# Shaping a minibinder for a PilT domain protein

The target is a PilT protein domain-containing protein from Gammaproteobacteria.

Target sequence: MYLLDTNVISELRKSGTNRLDQNVRRWAESVSAEHLYLSVITMAELEMGVLSLERRDPQQAMPLRIWLNQVVKTHFQGRILDITQNVASHYAQINVPNRVAVMDGLIAATAMANNLVVVTRNTADFPTVRAINPFEFE

Starting binder: MTEVEKLKEELKQMLKDGYSQDELLDRATDFAKEVAKKDPKKGLEAYEELYRFIYSENWEALFKNN

A model of the two together, with the target as the first chain:
Amino acid sequence: MYLLDTNVISELRKSGTNRLDQNVRRWAESVSAEHLYLSVITMAELEMGVLSLERRDPQQAMPLRIWLNQVVKTHFQGRILDITQNVASHYAQINVPNRVAVMDGLIAATAMANNLVVVTRNTADFPTVRAINPFEFE
Amino acid sequence: MTEVEKLKEELKQMLKDGYSQDELLDRATDFAKEVAKKDPKKGLEAYEELYRFIYSENWEALFKNN
């Protein structure tokens, strides 16, 4: 069971193109979509990205808005995980004695609370949980 | 079957024939533009529905089937 970070879900949007990283494609082909989860933190990051593009170039943003609102939210219905009291407890444990970046810490805490493997390009950012990098998948 | 539903069947066949996501989106965009000439609101609805359909088909085709 996997918790995807923002970079990984953004890469998967290229799924029907030859621009999708070949290692990420092979990883995705090895897993079931039903085992993929998102954090509300990742949803917020995706929304921020779409909002920023909408301010600069509304027409270029339309496909991304459709993808986020109608594809991601539909495919992950019931699998977008909230920041619960249990997640907050894990987050506190991660930040003592050494603080971590807030967003990465909340993603890690979500994975700990739900027994998930973090899927990220930057596994070094998640030292307290099991993390895999699909861009290095063999 | 509506014109949008007929296009969805064409897009499924194009996917099976090896057309890329960009080629499918271009076909859908051209269709939605023609609809918009007659009714801009329906053109936008077709655009959104077809893009959602294409992304979903490619998403489902990517992952391990059960």

All structures and outcomes here are computed predictions about the interface, not measurements.

## Trial 1: L44I, Y55H, E60A, K64M

With L44I, Y55H, E60A and K64M, the binder's predicted hold on the target loosens. The reference, meaning the best design so far, remains the starting binder. There, L44 and Y55 on the third helix rest against the target's M62 and W67/V71 respectively, E60 grazes target H75, and K64 in the tail meets target S30 and V31. Histidine may cover the nonpolar W67 patch less well than tyrosine, but the variant has no reliable pose to check.

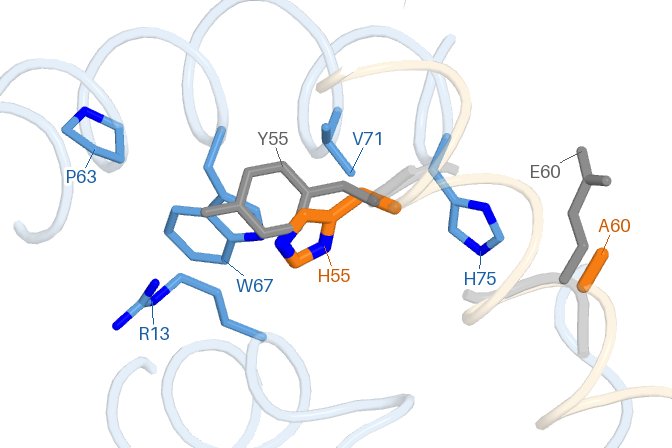
Y55H and E60A, with old side chains in gray, new ones in orange, and target residues including W67, V71 and H75 in blue. The close-ups each come from a single predicted structure, whose polar contacts are dashed; a bond that most other predictions lack is treated as absent in the text.

## Trial 2: Q21L, K64L

Relative to the reference, Q21L and K64L seem to disfavor complex formation in the prediction. Both leucines keep the existing backbone hydrogen bonds, from position 21 on the second helix to target G16 and from position 64 to target V31. The losses appear elsewhere, suggesting an indirect effect: binder N58 leaves target G16, and binder L62 leaves target L20.

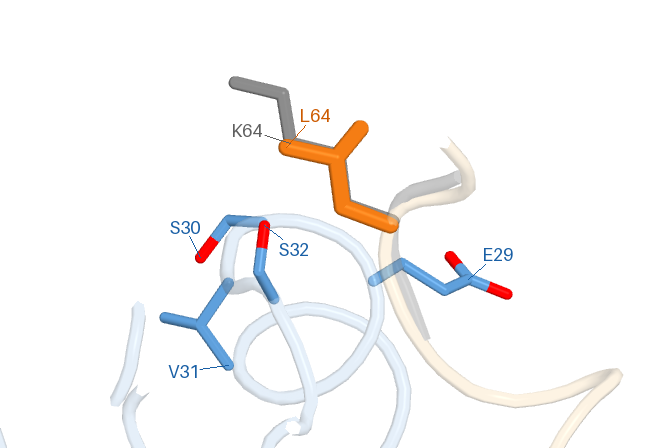
K64L beside target E29, S30, V31 and S32.

## Trial 3: D22W, W59Y

D22W and W59Y leave the modelled hold far looser than the reference's. Tryptophan cannot replace the charge that lets binder D22 form a salt bridge with target R19. Tyrosine, meanwhile, brings a polar hydroxyl to the largely hydrophobic pocket of target I9, L12, H75 and F76, where W59 sat. Either could hurt, and the variant cannot be placed with confidence.

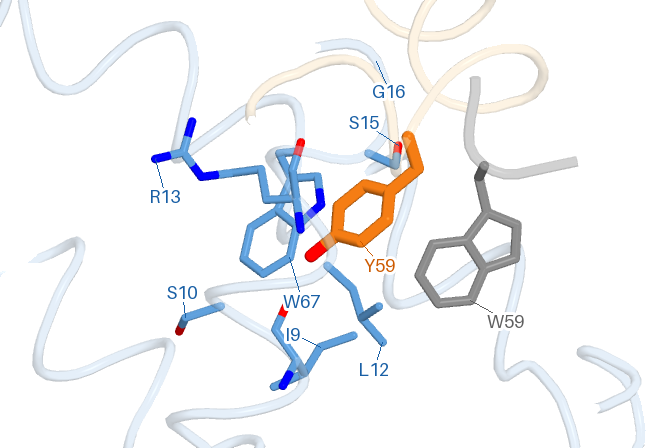
W59Y laid onto the reference pose, near target I9, L12 and W67.

## Trial 4: D22Y, Y55I, F63V, K64N

With D22Y, Y55I, F63V and K64N, the computed hold loosens sharply. The charge facing target R19 goes, as do the binder's aromatic rings against target W67 and V71 (Y55) and target A28, V31, A33 and L36 (F63). Smaller side chains plausibly leave these patches underfilled, though no dependable pose emerges to show it.

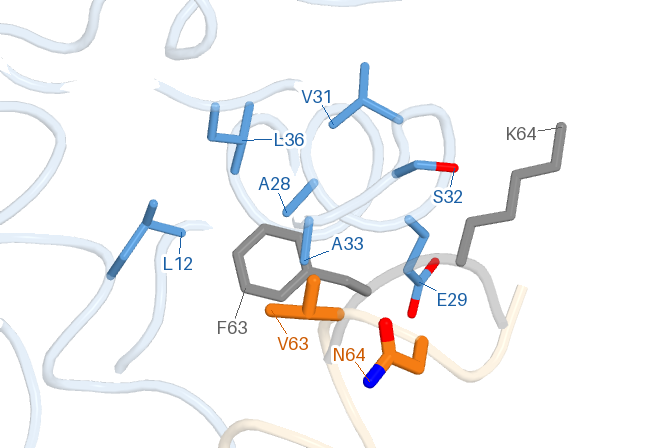
F63V and K64N near target A28, V31, A33 and L36.

## Trial 5: S20R, L44I, Y47I, S56I

S20R, L44I, Y47I and S56I are predicted to disfavor complex formation relative to the reference. Binder S20, in a loop, only brushes target G16, while L44 and Y47 cover target M62, with Y47 also reaching I66. Isoleucine at 56 lacks the hydroxyl that hydrogen-bonds to target H75. That is one possible cost, but the new contacts are too uncertain to read.

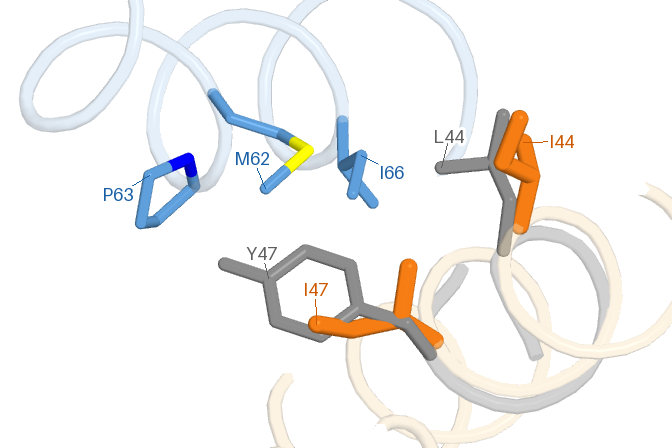
Y47I and L44I beside target M62, P63 and I66.

## Trial 6: Y55I, E60R, L62V, F63L

Y55I, E60R, L62V and F63L leave the expected hold much looser than the reference's. Besides reversing a charge near target H75, they shrink the binder's packing residues, including L62, which lay against target S15, L20, R25 and A28. Staying hydrophobic may not be enough when shape and reach change, although there is no trustworthy pose to confirm this.

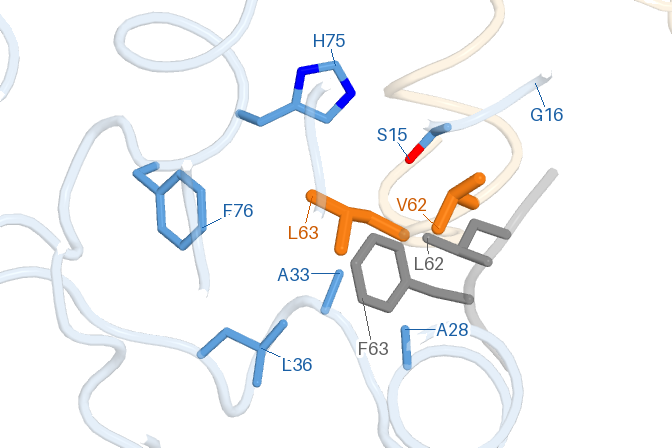
F63L and L62V near target S15, A28, A33 and L36.

## Trial 7: Y51T, N58T

With Y51T and N58T, the predicted hold tightens, and this design becomes the reference. Binder N58 simply leaned on target G16, whereas T58 also hydrogen-bonds to the neighboring S15 through both side chain and backbone. The smaller T51 still touches target P63 and I66, and binder Y55 now reaches target R13. These gains apparently outweigh the tail's lost contacts with target S30 and V31, but neither change can be credited alone.

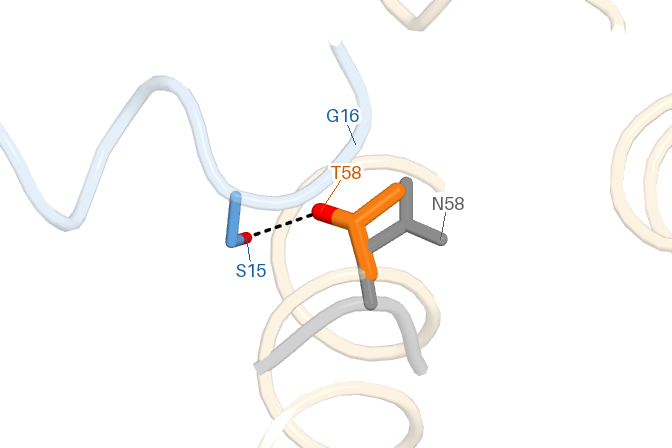
N58T beside target S15 and G16.

## Trial 8: R52Q, W59F

Against the new reference, R52Q and W59F seem to disfavor the modelled complex. Binder Q52 still touches target Q70 but lacks arginine's hydrogen bond to it. F59 keeps target H75 and F76 while losing I9, L12 and L36, the aliphatic part of the pocket. New hydrogen bonds, from its backbone to target S15 and from binder E60 to target H75, do not appear to compensate.

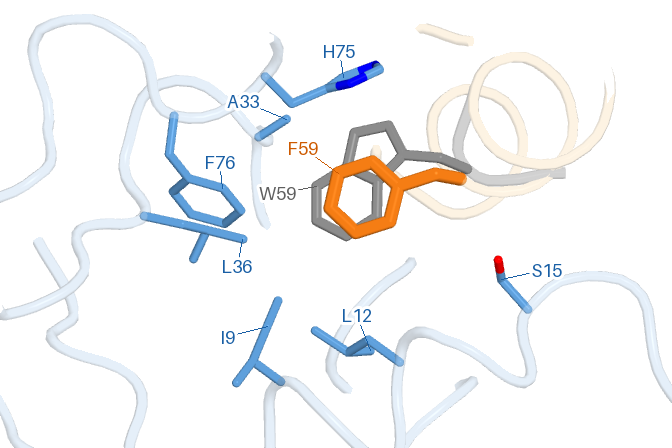
W59F among target I9, L12, L36, H75 and F76.

## Trial 9: R52A, S56T, T58N, W59L

R52A, S56T, T58N and W59L leave the computed hold tighter than the reference's, and all are carried forward. Binder L59 settles against target L12, W67 and H75, with its backbone bonded to S15. A52 and the restored N58 give up hydrogen bonds to target Q70 and S15 respectively, and T56 only skims target V71.

Elsewhere, binder Y55 gains a hydrogen bond to target R13, and binder Q21 gains one to the backbone of target G16. The combination may let the binder seat better against this stretch of the target.

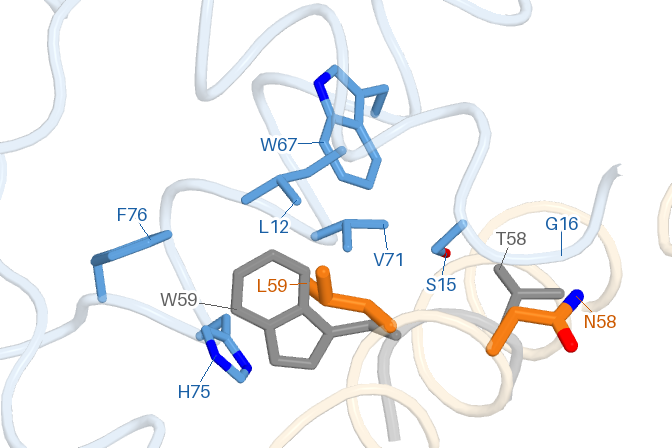
W59L and T58N near target L12, S15, G16, W67 and H75.

## Trial 10: Q21H, L62E

With Q21H and L62E, the modelled hold loosens greatly. Binder H21 loses glutamine's hydrogen bonds to the target backbone at R13 and G16. E62 gains a salt bridge with target R25 and some hydrogen bonds, but puts its negative charge close to target E29. Binder D22 and Y55 also part from target R19 and R13. A new salt bridge, it seems, need not pay for disruption around it.

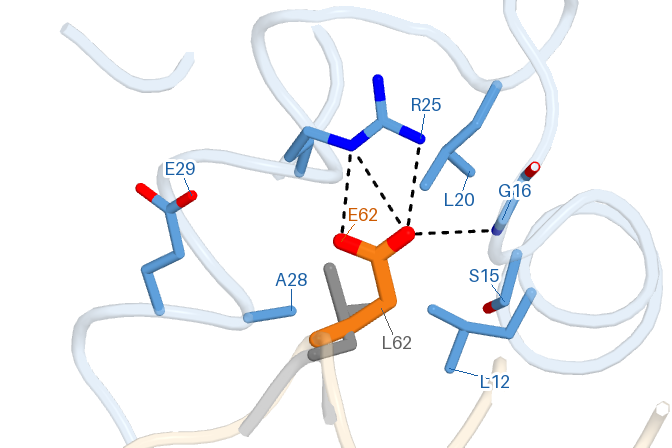
L62E among target L20, R25, A28 and E29.

## Trial 11: L7A, T56S

Relative to the reference, L7A and T56S are predicted to favor complex formation, so both are kept. Back at position 56, serine hydrogen-bonds to target H75, perhaps because its hydroxyl orients more freely without threonine's methyl group. Position 7, on the binder's first helix, has no lasting target contact before or after. The serine offers the more visible explanation, but an indirect contribution from A7 remains possible.

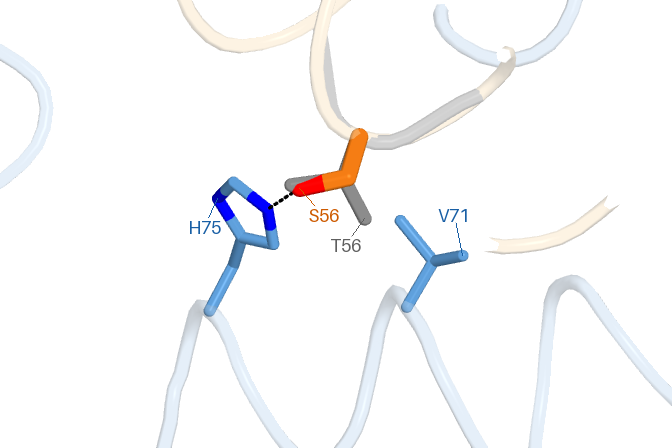
T56S beside target V71 and H75.

## Trial 12: Q21V, A52V

Q21V and A52V leave the predicted hold far looser than the updated reference's. Short, nonpolar V21 makes none of glutamine's hydrogen bonds and hardly reaches target S15 and G16, while V52 touches target Q70 as alanine did. Binder Y55 and S56 also lose their hydrogen bonds to target R13 and H75, which suggests a shift along the interface.

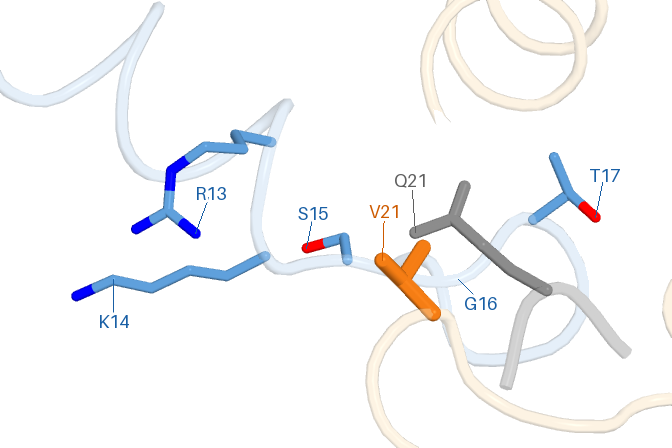
Q21V beside the target stretch from R13 to T17.

## Trial 13: Y47W, Y55W

With Y47W and Y55W, the expected hold loosens. Binder W47 meets the same target residues as before, M62 and I66. W55 extends its packing to target I66 but loses tyrosine's hydrogen bond to R13, and binder Q21 and S56 lose theirs to target R13 and H75. Larger rings seem a poor trade for those polar contacts.

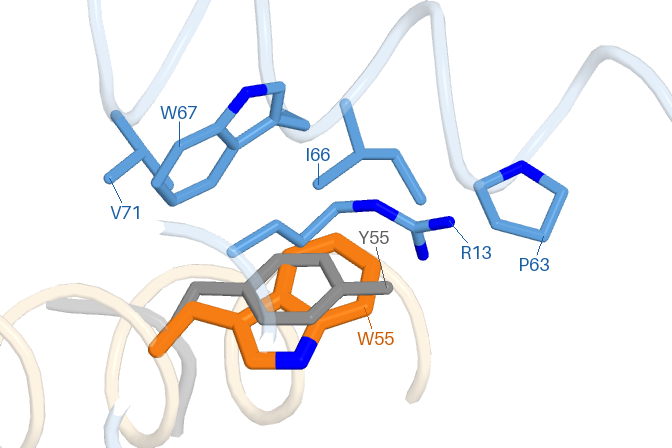
Y55W among target R13, P63, I66, W67 and V71.

## Trial 14: Q21N, N58K, L59W, F63L

Compared with the reference, Q21N, N58K, L59W and F63L seem to strongly disfavor the computed complex. Binder N21 keeps glutamine's amide but is a carbon shorter, and the bonds to the target backbone vanish. L63 loses target V31, and binder D22 and Y55 lose their bonds to target R19 and R13. K58 hydrogen-bonds to target S15 and W59 regains target I9 and F76, evidently without making up the difference.

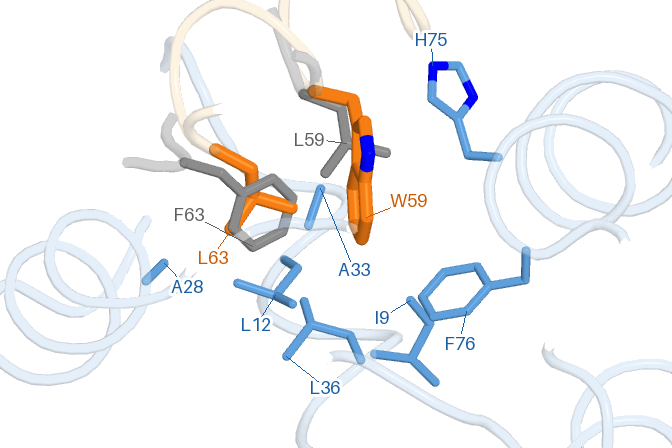
L59W and F63L near target I9, L12, A28, L36 and F76.

## Trial 15: Q21H, E48Q, A52L, F63R

Q21H, E48Q, A52L and F63R leave the modelled hold much looser than the reference's. The binder loses Q21's amide, changes its side chains facing target I66 (E48) and Q70 (A52), and brings a charge to the nonpolar patch of target A28, V31, A33 and L36. Burying arginine there would probably be costly, but without a credible pose the cause stays open.

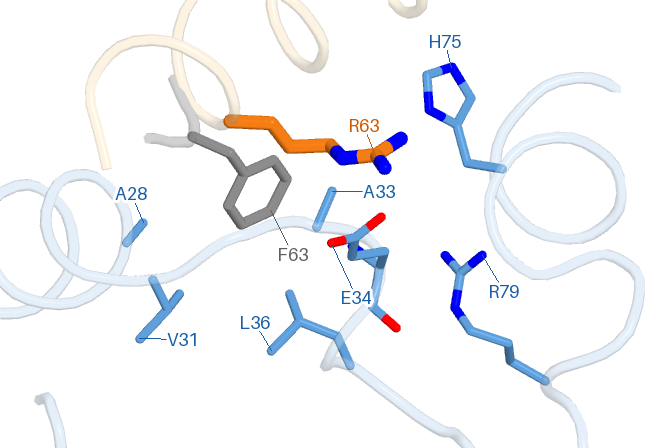
F63R laid onto the reference pose, near target A28, V31, A33 and L36.

## Trial 16: K38R, T51Y, A52K, L59F

With K38R, T51Y, A52K and L59F, the predicted hold loosens. Binder position 38 makes no steady contact either way, Y51 adds target P63, K52 stays on target Q70, and F59 trades target W67 for F76. Meanwhile, binder Y55 leaves target R13, and the side chain of binder Q21 loses its bond to target G16. The bulkier set may disturb how the third helix sits.

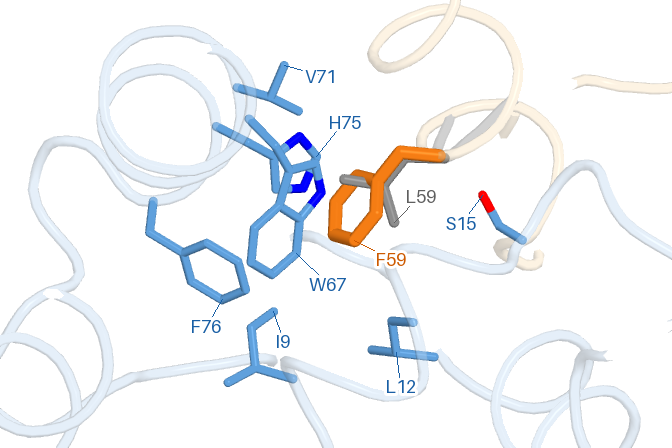
L59F among target L12, W67, H75 and F76.

## The resulting design

The best design comes from trial 11: MTEVEKAKEELKQMLKDGYSQDELLDRATDFAKEVAKKDPKKGLEAYEELTAFIYSENLEALFKNN

It differs from the start by L7A, Y51T, R52A and W59L, since positions 56 and 58 both return to their original residues. It is predicted to bind far better than the starting binder, and its interface is modelled with confidence.

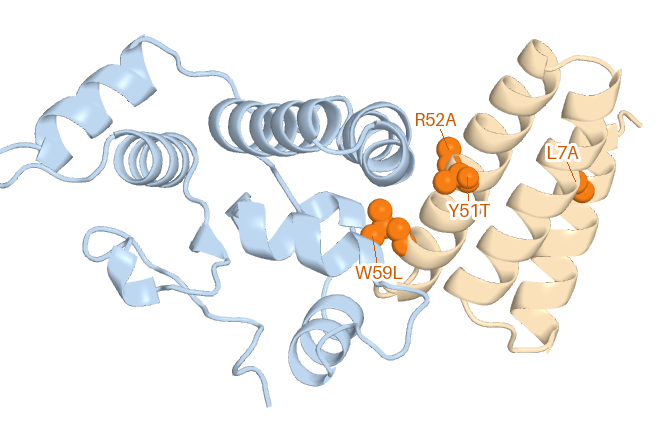
The whole final complex, with the target in pale blue, the binder in pale orange, and side chains that differ from the start as orange spheres.

## What this target wants

Because every trial combines changes, preferences at single positions are inferences. For polar contacts, the predictions favor glutamine at binder position 21 to reach the target backbone at R13 and G16, aspartate at 22 to pair with target R19, and serine at 56 to bond with target H75. Tyrosine suits position 55, where its ring covers target W67 and V71 and its hydroxyl can engage target R13.

For packing, they favor tyrosine at binder position 47 over target M62 and I66, leucine at 59 against target L12, W67 and H75, leucine at 62 against target L20, R25 and A28, and phenylalanine at 63 on the patch around target A33 and L36. Small residues at 51 and 52 accompany the best predicted fit.

The predictions discourage replacing binder Q21, removing the charge at 22, trimming or charging the side chains at 62 and 63, and adding bulk along the third helix at the expense of its hydrogen bonds.